User: The target is a bacterial polymerase beta nucleotidyltransferase domain-containing protein: MDRKTIKKPLNQFVRKVVKTVNPDSIILYGSFARGEASTWSDIDLAVVGSKKLNELDKIANSIHSRFCFDIRGYKKDEFKKINPLSIYSEIKKEGIILYSKN

The starting binder is a nanobody: QWQLVESGGGLVQAGGSLRLSCTASGFTIDDSIMGWYRQTAGNEREWVAFITILDYPTYADSVKGRFTISRDNAKNTVYLQMNSLKPEDTAVYYCAAREFFYRSPIHWGQGTPVTVSS

Structure prediction before any mutation:
């Protein structure tokens, strides 16, 4: 499944989440990040720096997408030292940073 | 064959500005994470700025407010606008790219030297 098919709903989700809960970062993971997504795959997202799951689910449900969102909230310190180029080359879990607070 | 070609480095006085460019060939940058790194003598290479596939920039603390990363997907080019330069910004600056697919390799440029004189 081409990851470009989810770029628009990802952008809509990220923009709303940033505005609403002001997280530290938002990371795509799972089968879409691995390039292994199928017709039944969820869009797996980690929202770091917010555990307001009700707000995150409400935002996800407001977005028109062929694929369902699976949102997990994490505290800031659970995802230490995010360097997007180093993370992808060294850690082997293929989280892709979509947003990181300045 | 892919390639990243940096340009725009040189000698500049403290307080001055430079604009670095990095043009990609052999792949498209519009779905890539693009970044700039720098390396000073005797130190490890450090990241300076990156821009996500959704066009969100992030900066190292040492350059926030002075540097701006941007991209022009039509020209397959990423930029680093460096303002209010300081002598400690003296380094070789490297363009880096990682395509948006599983376990993609990091593409590195050859580097462009920047010298900021006091």
């Amino acid at each position: 499944m081409d990851r470009k098919t989810i770029k628009k709903p990802l952008n809509q989700f990220v923009r709303k989440v940033v505005k609403t809960v002001n997280p530290d970062s938002i990371i795509l993971y799972g089968s879409f990040a691995r390039g292994e997504a199928s017709t039944w795959s969820d869009i797996d997202l980690a929202v770091v720096g917010s555990k307001k799951l009700n707000e995150l689910d409400k935002i996800a449900n407001s977005i028109h997408s062929r694929f369902c969102f699976d949102i997990r909230g994490y505290k800031k310190d659970e995802f230490k030292k995010i360097n997007p180029l180093s993370i992808y080359s060294e850690i082997k879990k293929e989280g892709i940073i979509l947003y990181s607070k300045n | 064959q892919w390639q990243l070609v940096e340009s725009g480095g040189g000698l500049v006085q403290a307080g001055g500005s430079l604009r670095l460019s990095c043009t990609a060939s052999g792949f498209t940058i519009d779905d890539s994470i693009m970044g700039w790194y720098r390396q000073t003598a005797g130190n490890e290479r450090e990241w300076v700025a990156f821009i996500t596939i959704l066009d969100y920039p992030t900066y190292a603390d040492s350059v926030k407010g002075r540097f701006t990363i941007s991209r022009d997907n039509a020209k397959n080019t990423v930029y680093l606008q460096m303002n209010s330069l300081k002598p400690e910004d003296t380094a070789v600056y490297y363009c880096a790219a990682r395509e948006f697919f599983y376990r993609s390799p990091i593409h590195w440029g050859q580097g462009t030297p920047v010298t900021v004189s006091s």

Where do they meet?

Advisor: With each chain numbered sequentially, not by an antibody scheme, the binder's CDR2 lies against a target helix bearing Lys7, Asn11 and Val14 and a strand running from Ile96 to Ser100. CDR1 meets target Lys4 and Lys7, while CDR3 reaches target Arg3, Leu28 and Ile96. All structures and outcomes here come from calculation, not experiment.

User: What happens with binder Leu54 to Phe and Thr58 to Asn, both in CDR2?

Advisor: The pair is computed to be favorable and becomes the working design. Phe54 keeps leucine's contacts with target Lys7, Asn11, Val14 and Leu98, adding Leu10 and a backbone hydrogen bond to Arg15. Asn58 retains threonine's bond to the backbone of target Ser100 and adds bonds to Lys101 and Asn102. Either fuller packing or extra hydrogen bonding could be responsible.

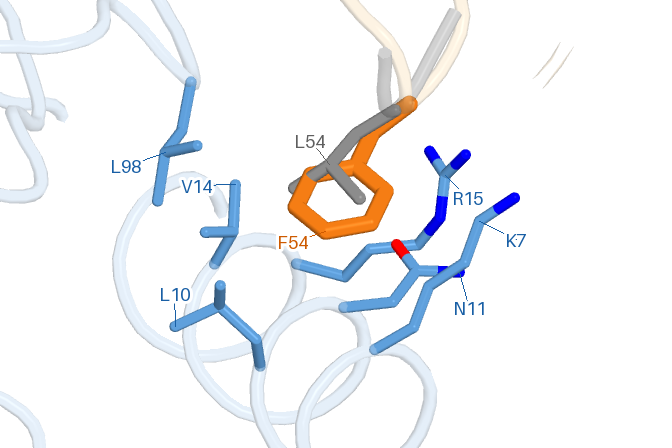
Leu54 to Phe, with the old side chain gray, the new one orange, and target residues including Leu10, Val14 and Leu98 blue. Throughout, dashed lines are the polar contacts of just the one model drawn; the text counts only contacts that most of the models share.

User: And Arg98 to Gln, in the binder's CDR3?

Advisor: This mutation is predicted to be advantageous and joins the working design. Neither side chain touches the target consistently. Binder Phe101 gains a backbone hydrogen bond to target Arg3, so the effect may be indirect.

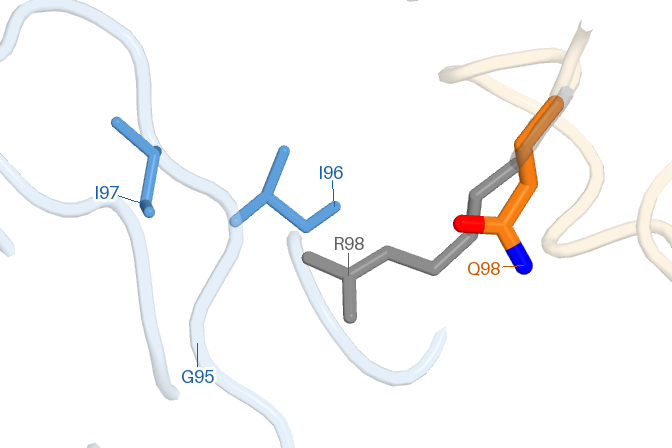
Arg98 to Gln, with target Gly95, Ile96 and Ile97.

User: What about Asp31 to Trp with Thr52 to Ile?

Advisor: Together they are predicted to be severely damaging. In CDR1, Asp31 forms salt bridges with target Lys4 and Lys7; in CDR2, Thr52 rests against target Ile97 and Leu98 and hydrogen-bonds to the latter's backbone. The candidate has no reliable placement, perhaps because neither replacement can reproduce those polar interactions.

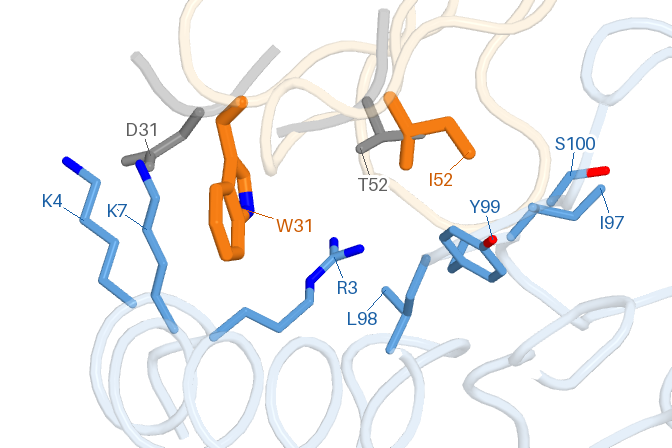
Thr52 to Ile and Asp31 to Trp, with target Lys4, Lys7, Ile97 and Leu98.

User: Phe54 to Trp with Pro57 to Asn?

Advisor: That candidate is computed to be strongly unfavorable, and its position is uncertain. Pro57 only grazes target Ser100 and Asn102, whereas Phe54 nestles between helix and strand. Crowding by tryptophan is plausible, though this pair cannot establish it.

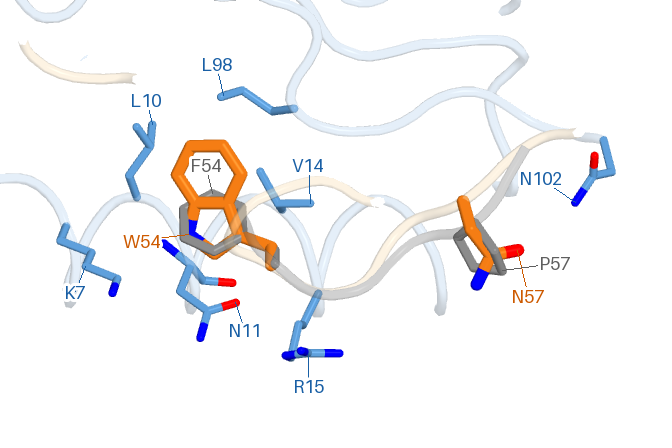
Phe54 to Trp and Pro57 to Asn, laid onto the earlier pose, with target Val14, Leu98 and Asn102.

User: How does Tyr56 to Asp fare in CDR2?

Advisor: It is computed to be unfavorable. Tyrosine lies against target Val14 and Tyr99 and hydrogen-bonds to Arg15. Aspartate keeps only the Tyr99 contact, and is probably too short to exploit the arginine's opposite charge.

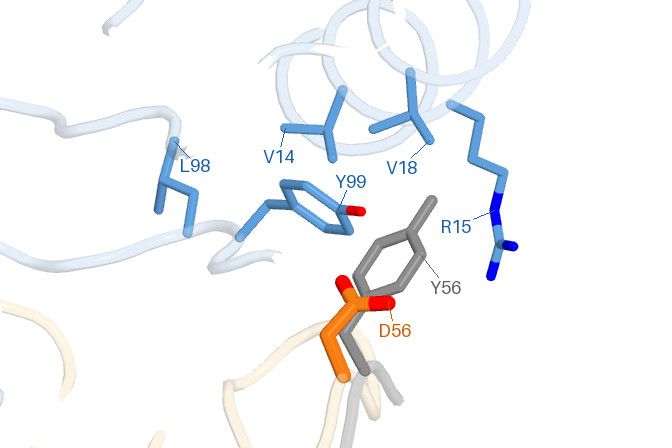
Tyr56 to Asp, with target Val14, Arg15 and Tyr99.

User: And Tyr56 to Leu?

Advisor: Leucine is predicted to be highly damaging, leaving no dependable pose. It cannot replace tyrosine's hydrogen bond to target Arg15 or its flat ring, suggesting that hydrophobicity alone is insufficient here.

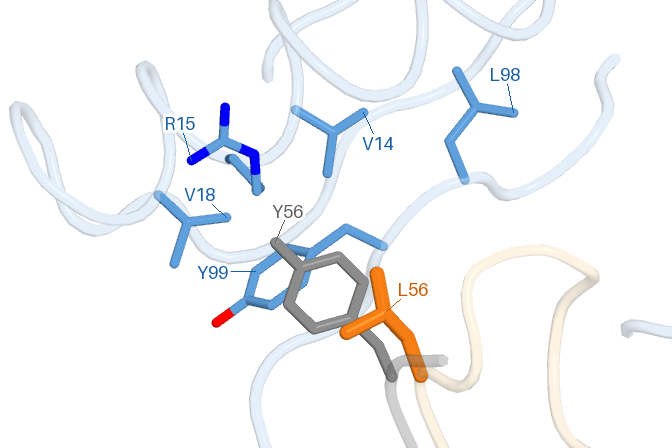
Tyr56 to Leu, with target Val14, Arg15 and Tyr99.

User: What of Tyr56 to Lys with Phe101 to Ile?

Advisor: The combination is computed to be very unfavorable, with no trustworthy arrangement. It removes both the Tyr56 ring and the CDR3 ring lying against target Arg3, Lys4 and Lys7. Lysine might also be repelled by target Arg15.

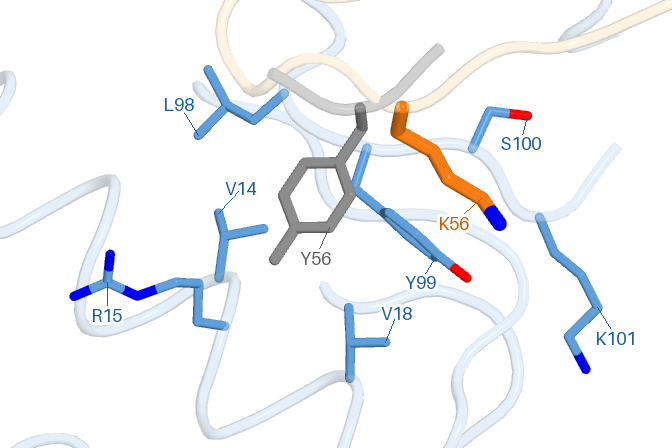
Tyr56 to Lys, with target Val14, Arg15 and Tyr99.

User: Phe101 to Arg, alone?

Advisor: This is predicted to be damaging. The binder shifts, and arginine merely brushes target Arg3, losing phenylalanine's packing and backbone hydrogen bond. A positive charge probably suits this basic stretch of helix poorly.

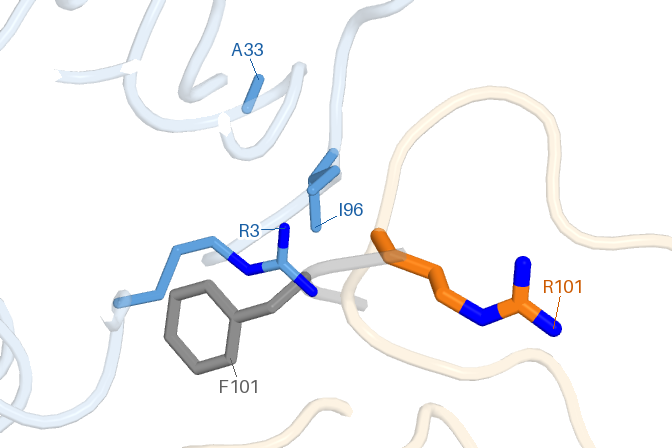
Phe101 to Arg, the old binder laid onto the new pose, with target Arg3, Ala33 and Ile96.

User: How about Thr52 to Asn with Phe101 to Gly?

Advisor: These are computed to be strongly unfavorable, and the binder cannot be placed with confidence. Glycine leaves no side chain for the target helix, while asparagine may miss threonine's bond to target Leu98. Their effects cannot be separated.

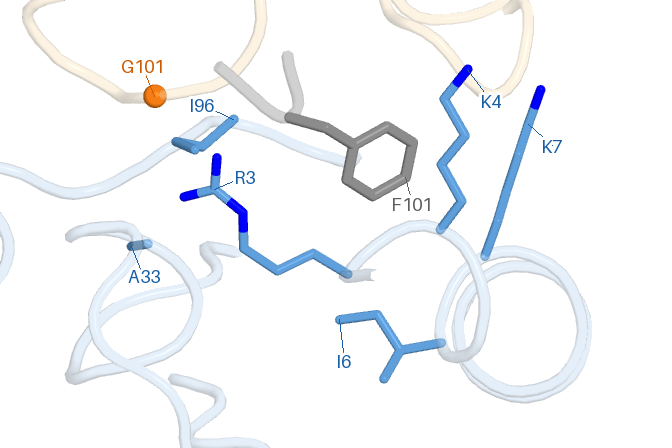
Phe101 to Gly, laid onto the earlier pose, with target Arg3, Lys4 and Lys7.

User: What does Phe54 to His do?

Advisor: It is predicted to be severely damaging, with no clear pose. Histidine's smaller, more polar ring is probably a poor substitute against hydrophobic target Leu10, Val14 and Leu98.

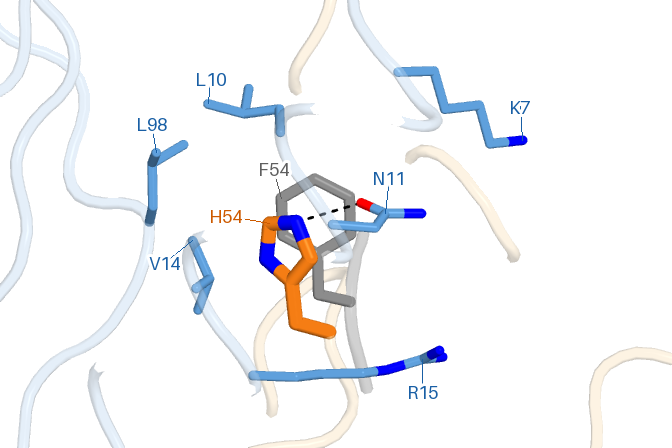
Phe54 to His, with target Leu10, Val14 and Leu98.

User: Phe54 to Tyr with Phe101 to Leu?

Advisor: This candidate is computed to be unfavorable. Tyr54 preserves the ring's packing and hydrogen-bonds to the backbones of target Lys7 and Asn11, but loses the bond to Arg15. Leu101 keeps its backbone bond to target Arg3 without phenylalanine's packing. Either mutation could carry the cost.

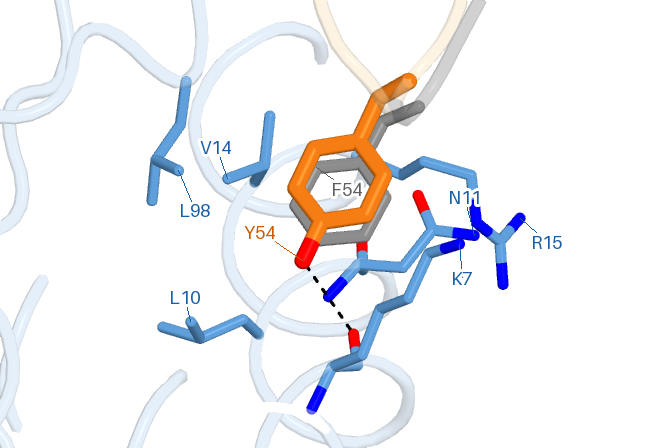
Phe54 to Tyr, with target Lys7, Asn11 and Arg15.

User: And Phe50 to Ser with Tyr56 to Arg?

Advisor: They are predicted to be highly damaging, leaving the pose unresolved. Phe50, in CDR2, only skims target Ile97. Arginine would replace tyrosine's hydrogen bond to target Arg15 with a like charge, one possible cause.

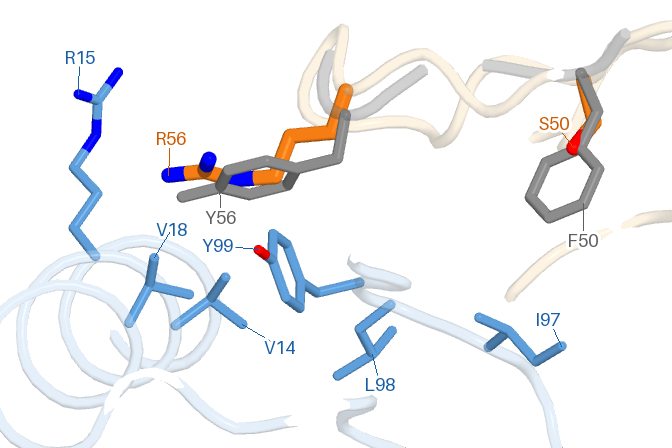
Tyr56 to Arg and Phe50 to Ser, with target Arg15, Ile97 and Tyr99.

User: What about Phe54 to Trp by itself?

Advisor: Alone, it is computed to be very unfavorable, again without a reliable placement, so the earlier loss needs no contribution from binder position 57. The double ring may be too large for the space phenylalanine fills.

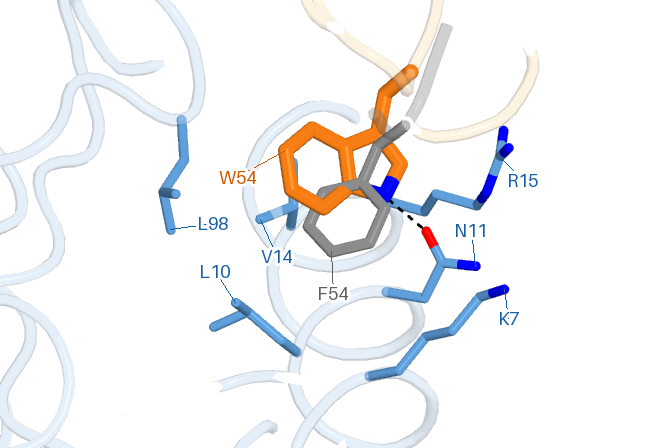
Phe54 to Trp, with target Leu10, Val14 and Leu98.

User: Pro57 to Glu with Phe100 to Glu?

Advisor: The pair is predicted to be severely damaging, and no credible pose emerges. Pro57 makes little contact, but Phe100 in CDR3 covers target Leu28, Ile96 and Leu98. Burying a charge on that hydrophobic patch is probably costly, though losing proline's rigidity may also matter.

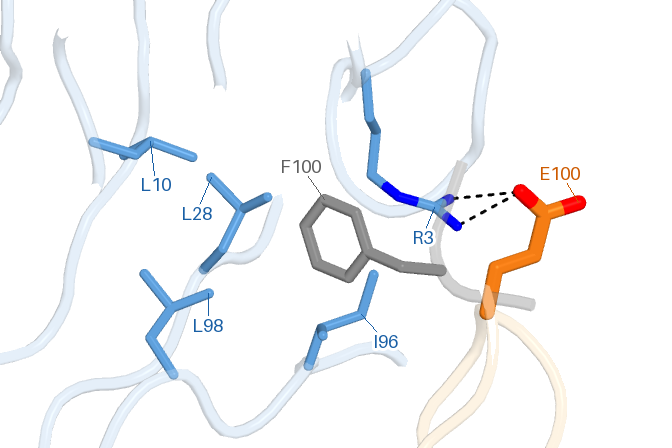
Phe100 to Glu, with target Leu28, Ile96 and Leu98.

User: How does Asp30 to Glu fare in CDR1?

Advisor: It is predicted to be tolerated, with essentially no change, and is not carried forward. Aspartate hardly reaches target Lys7, while the longer glutamate forms a salt bridge with it. Competition from water may explain why that adds so little.

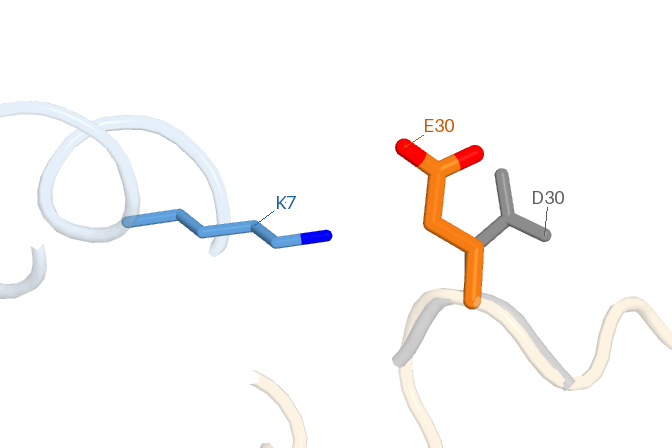
Asp30 to Glu, with target Lys7.

User: Thr52 to Val with Tyr102 to Arg?

Advisor: This is computed to be strongly unfavorable. Valine resembles threonine in shape but lacks its hydroxyl, and it loses the bond to target Leu98 along with most of the strand packing. In CDR3, Arg102 gains a backbone hydrogen bond to target Arg3, which tyrosine only brushes. The missing hydroxyl is a plausible cause, but is not isolated.

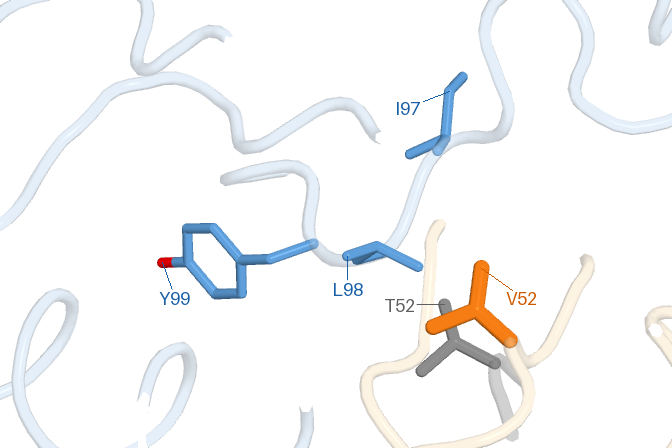
Thr52 to Val, with target Ile97, Leu98 and Tyr99.

User: What about Phe54 to Tyr with Pro57 to Leu?

Advisor: That combination is predicted to be highly damaging, with no settled pose. Tyrosine brings a hydroxyl into phenylalanine's largely hydrophobic site, and replacing proline may loosen CDR2.

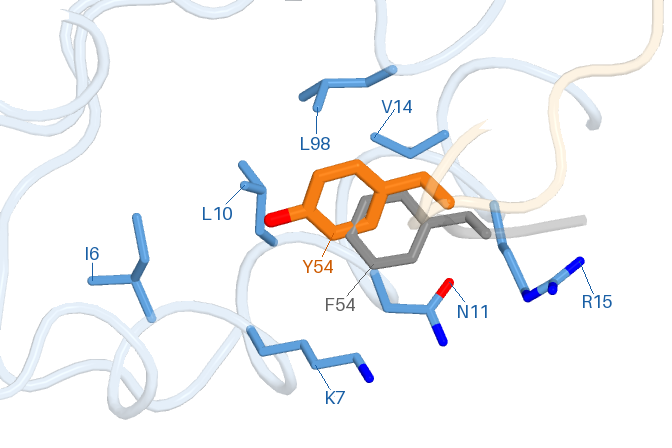
Phe54 to Tyr, laid onto the earlier pose, with target Leu10, Val14 and Leu98.

User: Phe50 to Leu with Phe54 to Gln?

Advisor: The candidate is computed to be very unfavorable, and its placement is doubtful. Given Phe50's light contact, the likelier cause is trading the Phe54 ring for a flexible polar chain beside target Leu10 and Val14.

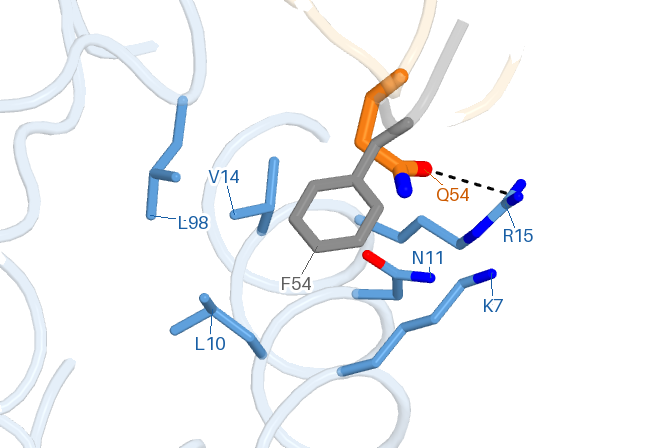
Phe54 to Gln, with target Leu10, Val14 and Leu98.

User: And Ile33 to Asn with Phe101 to Leu?

Advisor: These are predicted to be strongly advantageous, and both enter the working design. In CDR1, Ile33 only grazes target Ile96 and Ile97, whereas Asn33 hydrogen-bonds to the Ile97 backbone. The binder shifts: Leu101 lacks phenylalanine's backbone bond but settles against target Arg3, Ile6 and Phe32, and binder Phe100 gains target Ile6 and Leu10. Leu101 also appears in an unfavorable candidate, so Asn33 or the pairing may be decisive; neither is tested alone.

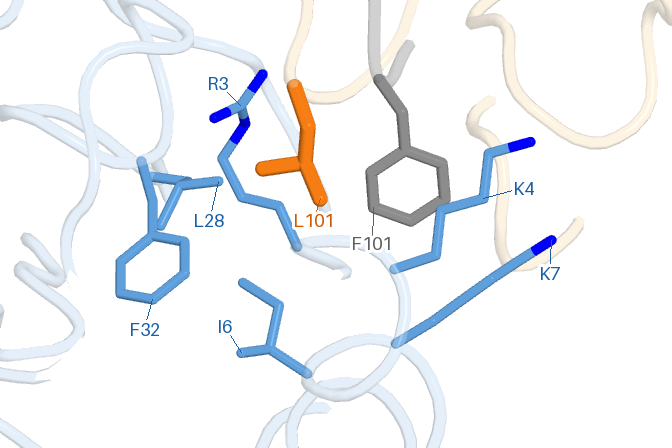
Phe101 to Leu, with target Arg3, Ile6 and Phe32.

User: Which design is best overall?

Advisor: The one combining Ile33 to Asn, Leu54 to Phe, Thr58 to Asn, Arg98 to Gln and Phe101 to Leu. It is computed to be far more favorable than the start, with moderate confidence in its predicted interface.

Its sequence is: QWQLVESGGGLVQAGGSLRLSCTASGFTIDDSNMGWYRQTAGNEREWVAFITIFDYPNYADSVKGRFTISRDNAKNTVYLQMNSLKPEDTAVYYCAAQEFLYRSPIHWGQGTPVTVSS

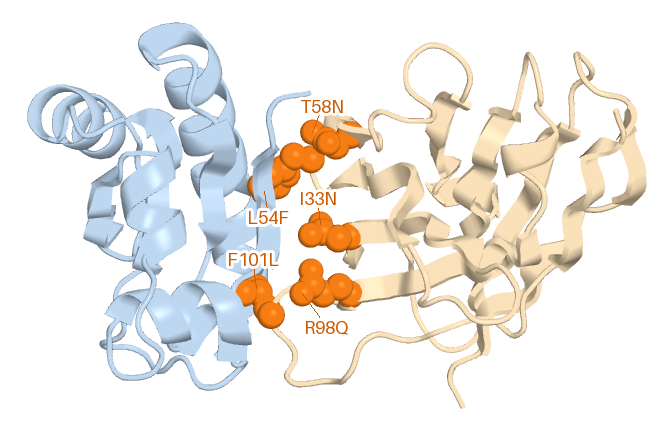
The final complex, with the target pale blue, the binder pale orange and side chains differing from the start as orange spheres.

User: What does this target want from a binder?

Advisor: The predictions favor hydrophobic packing between the target's helix and strand, bordered by hydrogen bonds to its backbone. The clearest preferences are binder Phe54, against target Leu10, Val14 and Leu98, and binder Tyr56, spanning target Val14, Arg15 and Tyr99.

Mostly through paired mutations, they also favor hydrophobic Phe100 and Leu101 in the binder's CDR3, and small polar side chains at binder Asn33, Thr52 and Asn58 to bond with the target backbone. An acidic binder Asp31 complements target Lys4 and Lys7, and glutamine is preferred over arginine at binder position 98.

In the binder, they argue against tryptophan or histidine at 54, replacing tyrosine at 56 and arginine at 101. More tentatively, they discourage a negative charge at 100 and giving up threonine's hydroxyl at 52.